Designing a small helical binder for a Chloroflexota thioesterase domain

An exposed β-sheet poses an awkward chemical problem. Greasy side chains lie beside charged and polar ones, so a binder that covers the first kind also risks taking water away from the second. The site here is such a surface, made of strands and an adjoining loop on a thioesterase domain-containing protein from a Chloroflexota bacterium. Nothing here was measured in the laboratory: all structures and effects on binding are computational predictions.

Target sequence: MSQPVEPPLGLSPFASLVGLCFTRVDREGTECVLAAEHRLLNVNGTVHGGVVYTMVDVGMGTALHVHLAPGERCATIETSISYLTAVSSGTLVCKSRLVHRSRALAVLESQVESDGRPVARARATFYISRGKPI

Starting binder, a 66-residue miniprotein: MTEEQKQEVRDLAKEQNDDFKAMVKEGMSKSLAIDIVAFVSAILVDGMDQDVKDYYFEVLAEYLNN

The two are predicted to dock like this:
């Protein structure tokens, strides 16, 4: 059984509300998990897309933060998510990793699975502030 | 502009082109990737002399058109 780990900035109240928990946070990527509880379901009885989005957004943001120097901050510019399989129960596992990083920009990817099924895939672009004039 | 400044500007423009290519490779449309690069470029060059800004955007345009 994986032990929970504390992400660098802690969990936001919203991440805690949906029951998100990190199980790995390192330079190779992040892993977070979330139980498909009844309160998280949409009107069709499957995990709300907003919950899945929260997993990828928080996961990718945390994966990027591991690479930031002191004083650097990041903000999401754009996120794209594809919902592949609907899930009604069990555990969702989200893995996120840094794909590309420059001085001011990062590209991350994320994928969510449940019981070996692909639930969602995502990509995000982040702005990194700390730039100085040339 | 010194040759050192020109090289620094070329390096910066190349980095933005690499960002563009990475975004497109990961599935972003070219038009959106260009918008993002333009946005980030404006921030990066803010405060530079006008001749440096002009050179930066000239080099960047060459990268993005290839």
């Amino acid at each position: 059984m994986s032990q929970p780990v504390e992400p660098p900035l802690g969990l936001s109240p919203f991440a805690s509300l949906v029951g998100l928990c990190f199980t790995r946070v390192d330079r190779e990527g992040t892993e977070c998990v979330l139980a498909a509880e009844h309160r998280l379901l949409n009107v069709n009885g499957t995990v709300h897309g907003g919950v899945v989005y929260t997993m990828v957004d928080v996961g990718m943001g945390t994966a990027l933060h591991v690479h930031l120097a002191p004083g650097e901050r990041c903000a999401t510019i754009e996120t794209s998510i594809s919902y592949l399989t609907a899930v009604s129960s069990g555990t969702l596992v989200c893995k996120s990793r840094l794909v590309h990083r420059s001085r001011a920009l990062a590209v991350l990817e994320s994928q969510v699975e449940s019981d070996g099924r692909p639930v969602a895939r995502a990509r995000a672009t982040f702005y990194i502030s700390r730039g100085k004039p040339i | 502009m010194t040759e050192e400044q020109k090289q620094e500007v070329r390096d910066l423009a190349k980095e933005q082109n690499d960002d563009f290519k990475a975004m497109v490779k990961e599935g972003m449309s070219k038009s959106l990737a260009i918008d993002i690069v333009a946005f980030v470029s404006a921030i990066l060059v803010d405060g530079m002399d006008q001749d440096v800004k002009d050179y930066y955007f000239e080099v960047l345009a060459e990268y993005l058109n290839n």

The binder meets the target with its first two helices and the loop between them, while a third helix stays off the interface. Each variant is made from the best design so far, called the parent, and is compared with it.

1. Two swaps are made in the binder's first helix, Glu15 to Arg and Gln16 to Glu. Glu15 rests against the target's Ser102 and Arg103, forming a salt bridge with Arg103 and a hydrogen bond to its backbone, whereas Gln16 has no lasting contact. Predicted affinity is far lower, and the parent stays. The variant has no reliably modelled binding position. Putting a positive charge opposite Arg103 is the likely problem, though the two swaps cannot be separated.

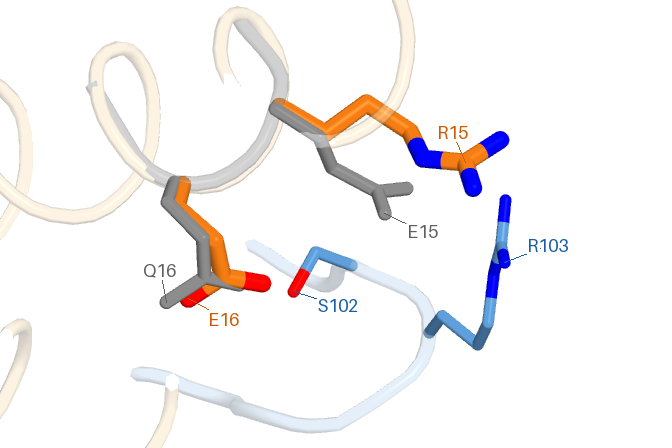
Glu15 to Arg and Gln16 to Glu, overlaid on the parent's pose near the target's Ser102 and Arg103, with old side chains gray, new ones orange and target residues blue. Only one of the repeated predictions is pictured each time, with dashes for its possible hydrogen bonds; a bond that most other predictions lack is treated as absent in the text.

2. The binder's Ile43 becomes Leu and its Ala61 becomes Asn. Ile43, in the second helix, lies against the target's Tyr127, while Ala61 is in the third helix, off the interface. This variant is predicted to bind more tightly and becomes the parent. Leu43 still meets Tyr127, and Asn61 makes no regular contact. Leucine may fit the ring better or suit the helix better, but the contacts do not explain the gain or assign it to either swap.

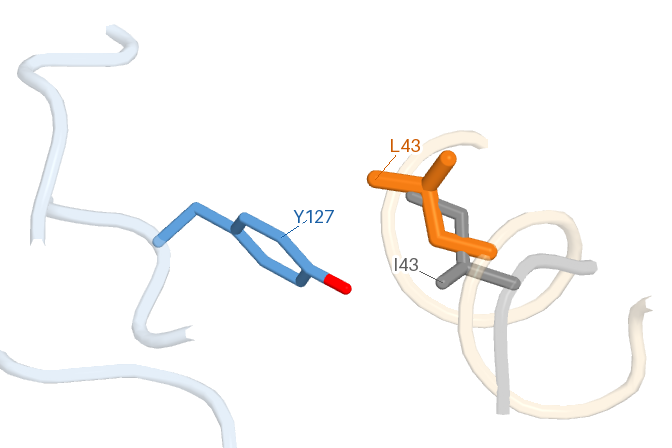
Ile43 to Leu beside the target's Tyr127.

3. This variant combines Met28 to Phe, in the binder's connecting loop, with Tyr63 to Leu, in its third helix. Met28 leans on the target's Arg123, and Tyr63 has no stable contact with the target. The pair is computed to be strongly unfavorable, so both swaps are dropped. No trustworthy complex emerges. The new ring might not fit in this setting, or losing Tyr63 might disturb the binder's own fold; this variant cannot tell us which.

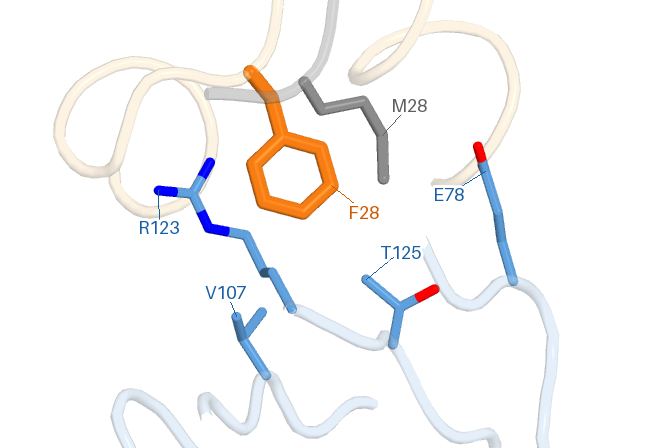
Met28 to Phe among the target's Glu78, Val107, Arg123 and Thr125.

4. A single swap, Leu12 to Gln, alters the binder's first helix where it lies against the target's Arg103. The variant is predicted to bind much more weakly and is set aside. Its placement on the target is too uncertain to read contacts from. Arginine has a hydrocarbon stem beneath its charged tip, and leucine may cover that stem, or support the helical bundle, better than polar glutamine can.

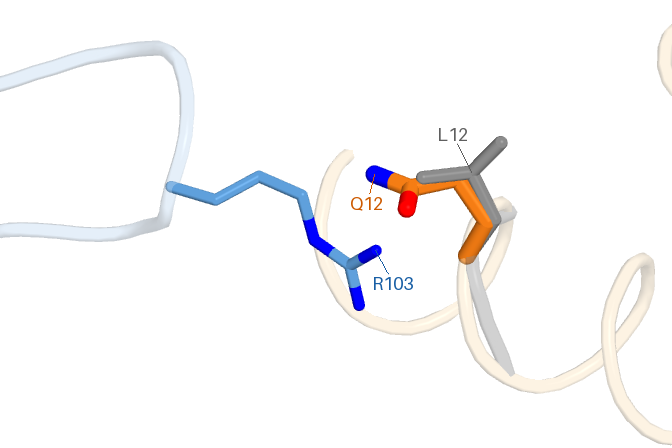
Leu12 to Gln, overlaid on the parent's pose beside the target's Arg103.

5. The binder receives Glu26 to Leu in its first helix and Ile34 to Leu in its second. Glu26 sits against the target's Val99, Val107 and Arg123, close to the like charge of Glu109, and its backbone hydrogen-bonds to Arg123. Ile34 makes no lasting contact. Predicted affinity is higher, and both swaps pass into the new parent. Leu26 keeps the two valines and the backbone bond, although packing against Arg123 goes, as does the contact between binder Met23 and target Thr125. Leu34 stays off the interface. Replacing a repelled charge with a hydrocarbon over the valines plausibly helps, but neither swap is tested alone.

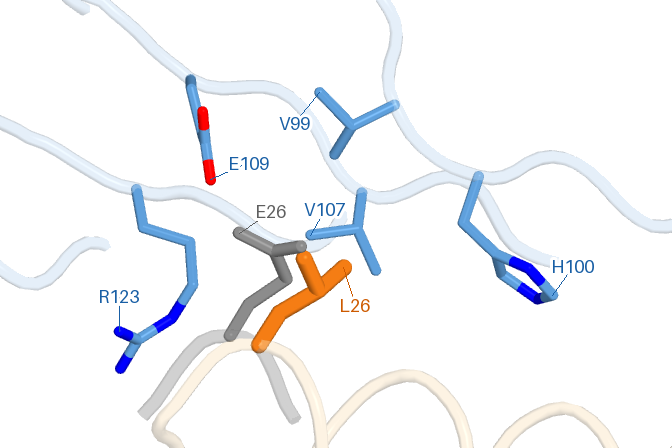
Glu26 to Leu near the target's Val99, Val107, Glu109 and Arg123.

6. Asp19 to Tyr and Ala22 to Ser both change the binder's first helix. Asp19 hydrogen-bonds to the target's His100 and Ser102 and touches Leu105, while Ala22 rests on His100. Together the swaps are computed to be highly unfavorable, and neither is kept. The binder finds no well-defined place on the target. A bulky ring probably cannot reproduce the compact hydrogen bonding of aspartate, although Ser22 may contribute too.

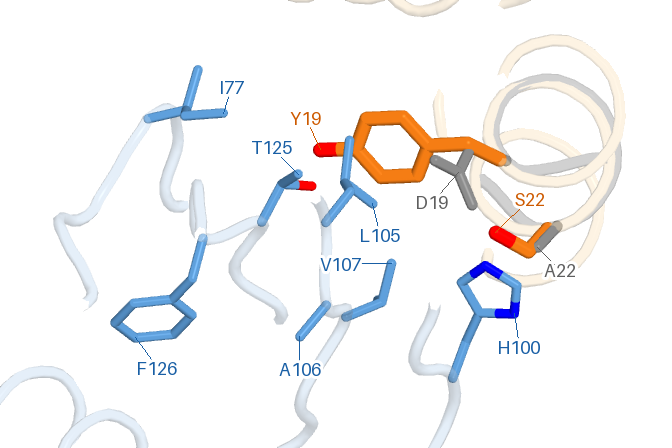
Asp19 to Tyr and Ala22 to Ser, overlaid on the parent's pose near the target's His100, Leu105 and Val107.

7. In the same binder helix, Asp18, which only grazes the target's His100, is changed to Ser. Predicted affinity is essentially unchanged, so the parent is retained. Ser18 brushes His100 just as lightly. The position seems to lie at the rim of the interface, where its charge matters little.

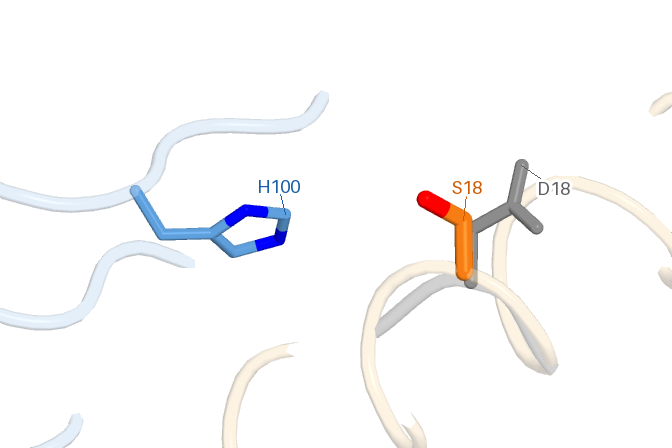
Asp18 to Ser beside the target's His100.

8. The binder's Met28 is swapped to Phe, this time alone. In the present parent, the methionine makes only glancing contact with the target's Glu78, Arg123 and Thr125. The variant is predicted to bind more tightly and takes over as parent. Phe28 settles against Val107, Arg123 and Thr125, while binder Glu15 loses its packing against target Arg103. The broad, rigid ring probably fills space that methionine covers loosely. The loss in variant 3 may therefore come from Tyr63 to Leu, but that parent also differed at positions 26 and 34.

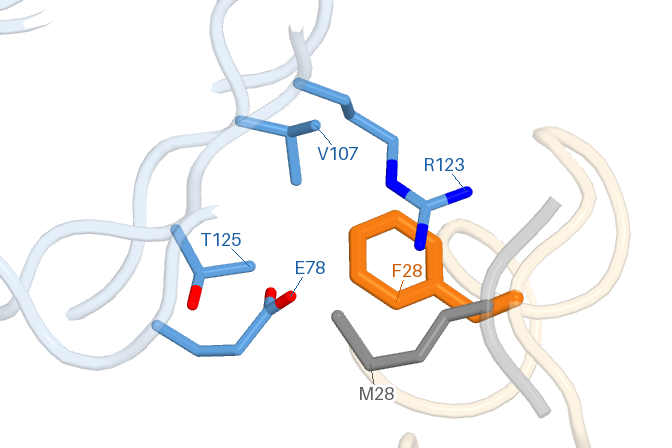
Met28 to Phe with the target's Glu78, Val107, Arg123 and Thr125.

9. Val40 to Ser changes a residue in the binder's second helix that lies against the target's Tyr127. Predicted affinity is lower, and valine stays. Ser40 still touches the ring, but its neighbors adjust: binder Ile36 reaches target Leu105, the backbones of binder Leu43 and Leu44 hydrogen-bond to Tyr127, and Leu44 leaves target Ala104. These new contacts apparently do not make up for putting a small polar group in place of a nonpolar one.

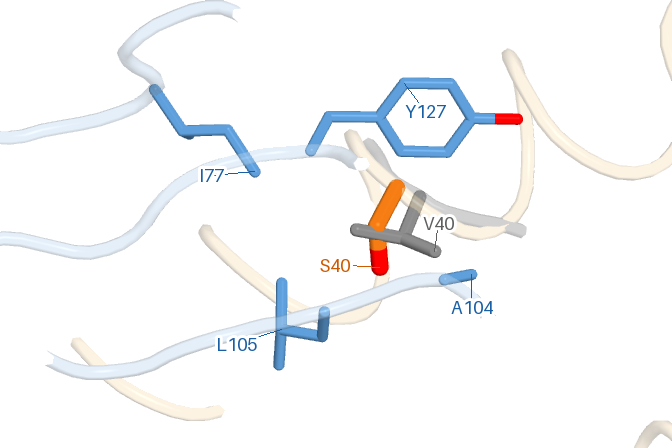
Val40 to Ser among the target's Ile77, Ala104, Leu105 and Tyr127.

10. The binder's second helix takes two swaps, Leu32 to Pro and Leu43 to Phe. Leu32 touches the target's Glu78, and Leu43 its Tyr127. The combination is computed to be unfavorable and is not carried forward. Pro32 loses hold of Glu78, while Phe43 remains against Tyr127. The lost contact or proline's constraint on the backbone could be responsible, but a poorer fit of the larger residue at 43 is also possible.

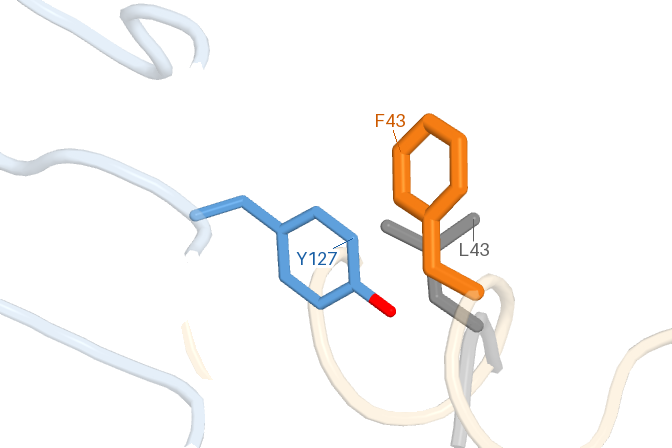
Leu43 to Phe beside the target's Tyr127.

11. Leu43, the binder residue resting on the target's Tyr127, is changed to Asp. This variant is predicted to bind far more weakly, so the parent stands. Asp43 nevertheless touches Tyr127, hydrogen-bonds to it and forms a salt bridge with target Lys132, and binder Ile36 gains contact with target Glu78. Attractive-looking bonds can mislead. Stripping water from a carboxylate probably costs more than these bonds repay, and aspartate also suits a helix less well than leucine.

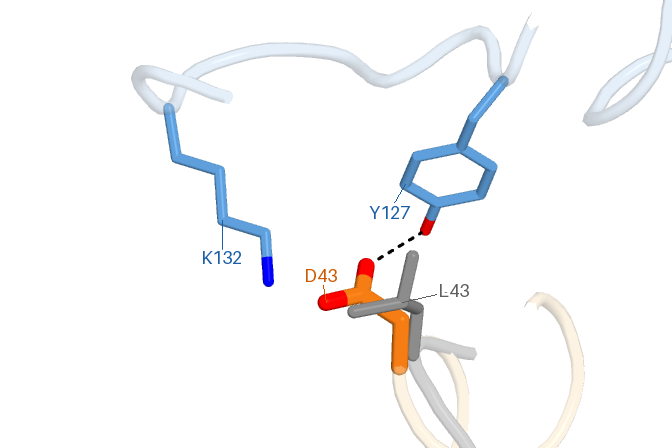
Leu43 to Asp with the target's Tyr127 and Lys132.

12. The binder's Asp19, which hydrogen-bonds to the target's His100 and Ser102 and touches Leu105, becomes Ser. Predicted affinity is much lower, and the swap is discarded. Ser19 keeps hydrogen bonds to both partners but lies against His100 instead of Leu105. Having the same partners is apparently not enough. A charged carboxylate may make stronger bonds than a neutral hydroxyl, and its extra reach may matter as well.

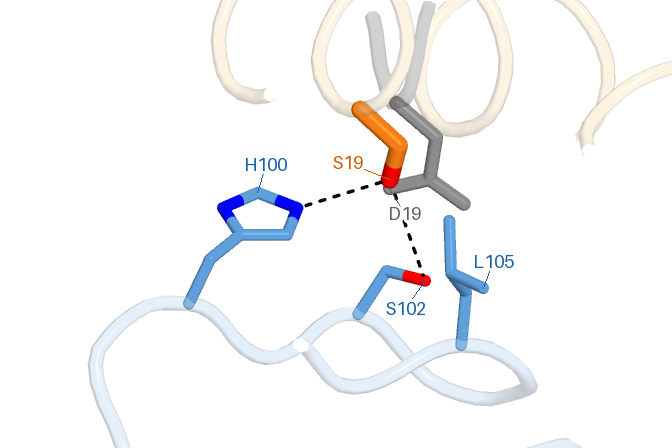
Asp19 to Ser near the target's His100, Ser102 and Leu105.

13. Asp19 to Met is paired with Phe39 to Leu in the binder's second helix. Asp19 has its contacts with the target's His100, Ser102 and Leu105, and Phe39 covers target Ile77. The result is computed to be very unfavorable, leaving the parent in place. Met19 lies against His100, Leu105 and Ala106 without the hydrogen bonds, and Leu39 scarcely reaches Ile77. Binder Ile36 and Val40 pick up Leu105 as Met23 loses it. Either swap could do harm, though the outcome fits the other replacements of Asp19, all of which remove its carboxylate.

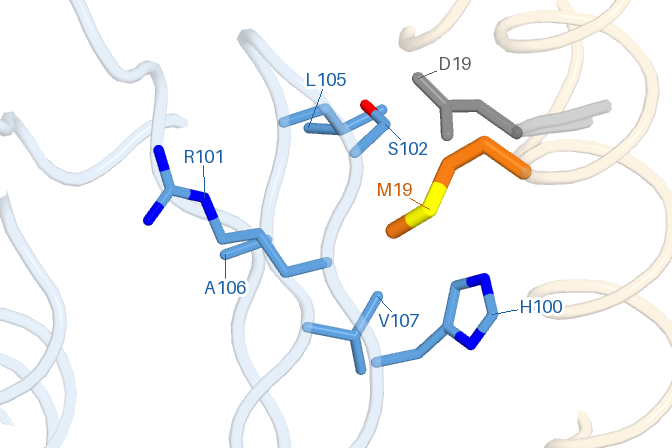
Asp19 to Met near the target's His100, Ser102, Leu105 and Ala106.

14. Ala22 to Thr enlarges a binder side chain that sits on the target's His100. The swap is computed to be about neutral, and the parent is kept. Thr22 holds the same contact. Elsewhere, binder Glu8, Glu15 and Met48 gain packing against target Ile134, Arg103 and Pro133, respectively, with no clear benefit. There seems to be room here for a slightly larger, polar group, which points to Tyr19 as the likelier cause of the loss in variant 6.

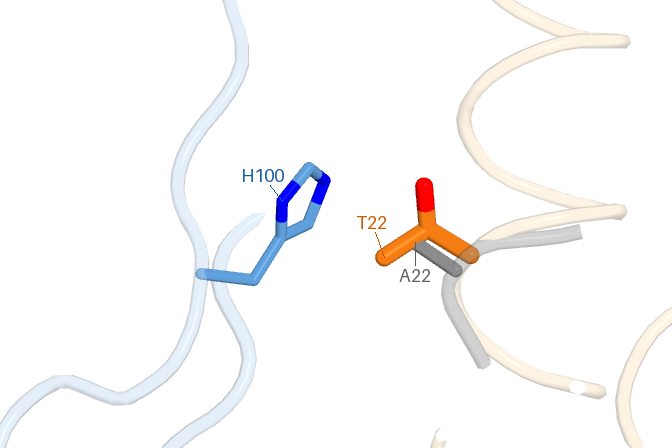
Ala22 to Thr beside the target's His100.

15. The binder's Met23, which lies on the target's Leu105 from the first helix, is swapped to Gln. Predicted affinity is far lower, so methionine remains. Gln23 still touches Leu105, and the contacts alone do not explain the drop. The two side chains are similar in length, which suggests that the cost comes from placing a polar amide against a hydrocarbon.

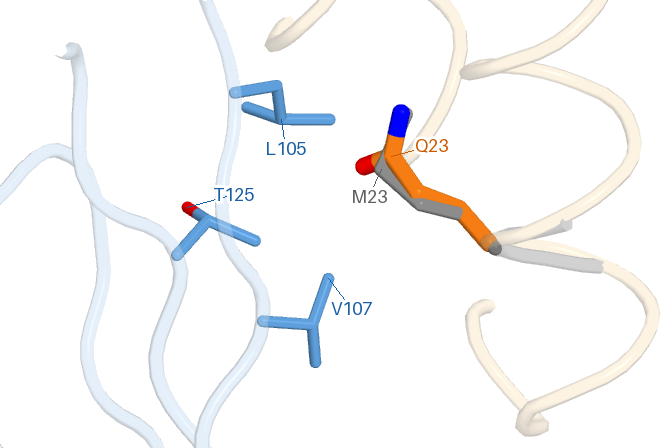
Met23 to Gln near the target's Leu105, Val107 and Thr125.

16. In the binder's loop, Phe28 becomes Val. The ring spans the target's Val107, Arg123 and Thr125. The variant is predicted to bind more weakly and is not adopted. Val28 reaches only Arg123, although binder Met23 regains Thr125. As with methionine at this position, being nonpolar seems insufficient without the breadth to cover all three residues.

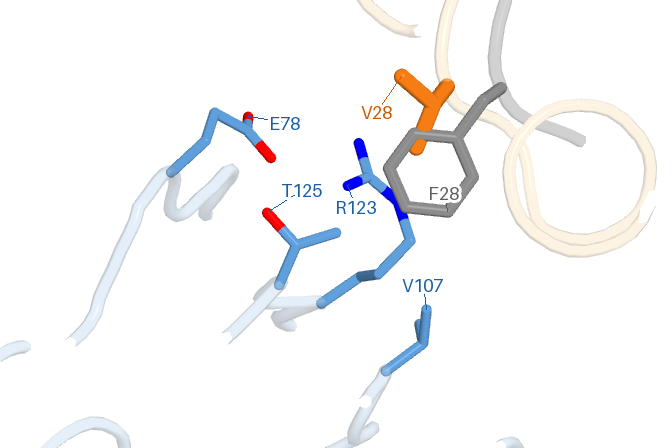
Phe28 to Val among the target's Glu78, Val107, Arg123 and Thr125.

The best design overall is variant 8, which carries Glu26 to Leu, Met28 to Phe, Ile34 to Leu, Ile43 to Leu and Ala61 to Asn. It is predicted to bind much more tightly than the starting binder, and its interface is modelled with confidence.

Final binder sequence: MTEEQKQEVRDLAKEQNDDFKAMVKLGFSKSLALDIVAFVSALLVDGMDQDVKDYYFEVLNEYLNN

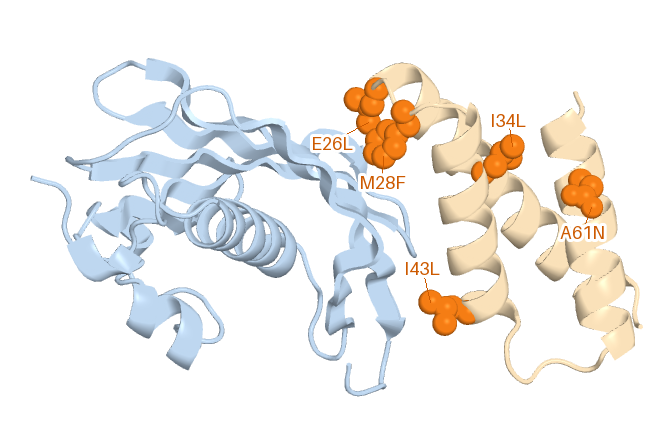
The whole final complex, with the target pale blue, the binder pale orange and side chains that differ from the start shown as orange spheres.

For this target, the predictions favor broad nonpolar cover of the sheet, with acidic residues facing the loop. On the sheet, that means an aromatic ring at binder position 28 over Val107, Arg123 and Thr125, methionine at 23 on Leu105, and aliphatic side chains at 40 and 43 against Tyr127. Leu26 over Val99 and Val107, Leu32 by Glu78 and Phe39 on Ile77 also belong to the favored design, though each is tested only in a pair of swaps. Ile36 and Leu44 complete the cover but are never varied.

At the loop, the predictions favor Asp19 bonded to the target's His100 and Ser102 and Leu12 retained, with more tentative support for Glu15 opposite Arg103. Binder positions 18 and 22 tolerate the small polar swaps tried singly. The changes to avoid are removing the carboxylate at 19, shrinking the ring at 28, probably placing a positive charge at 15, and putting polar groups at 12, 23, 40 or 43, even where the model offers them new hydrogen bonds or a salt bridge.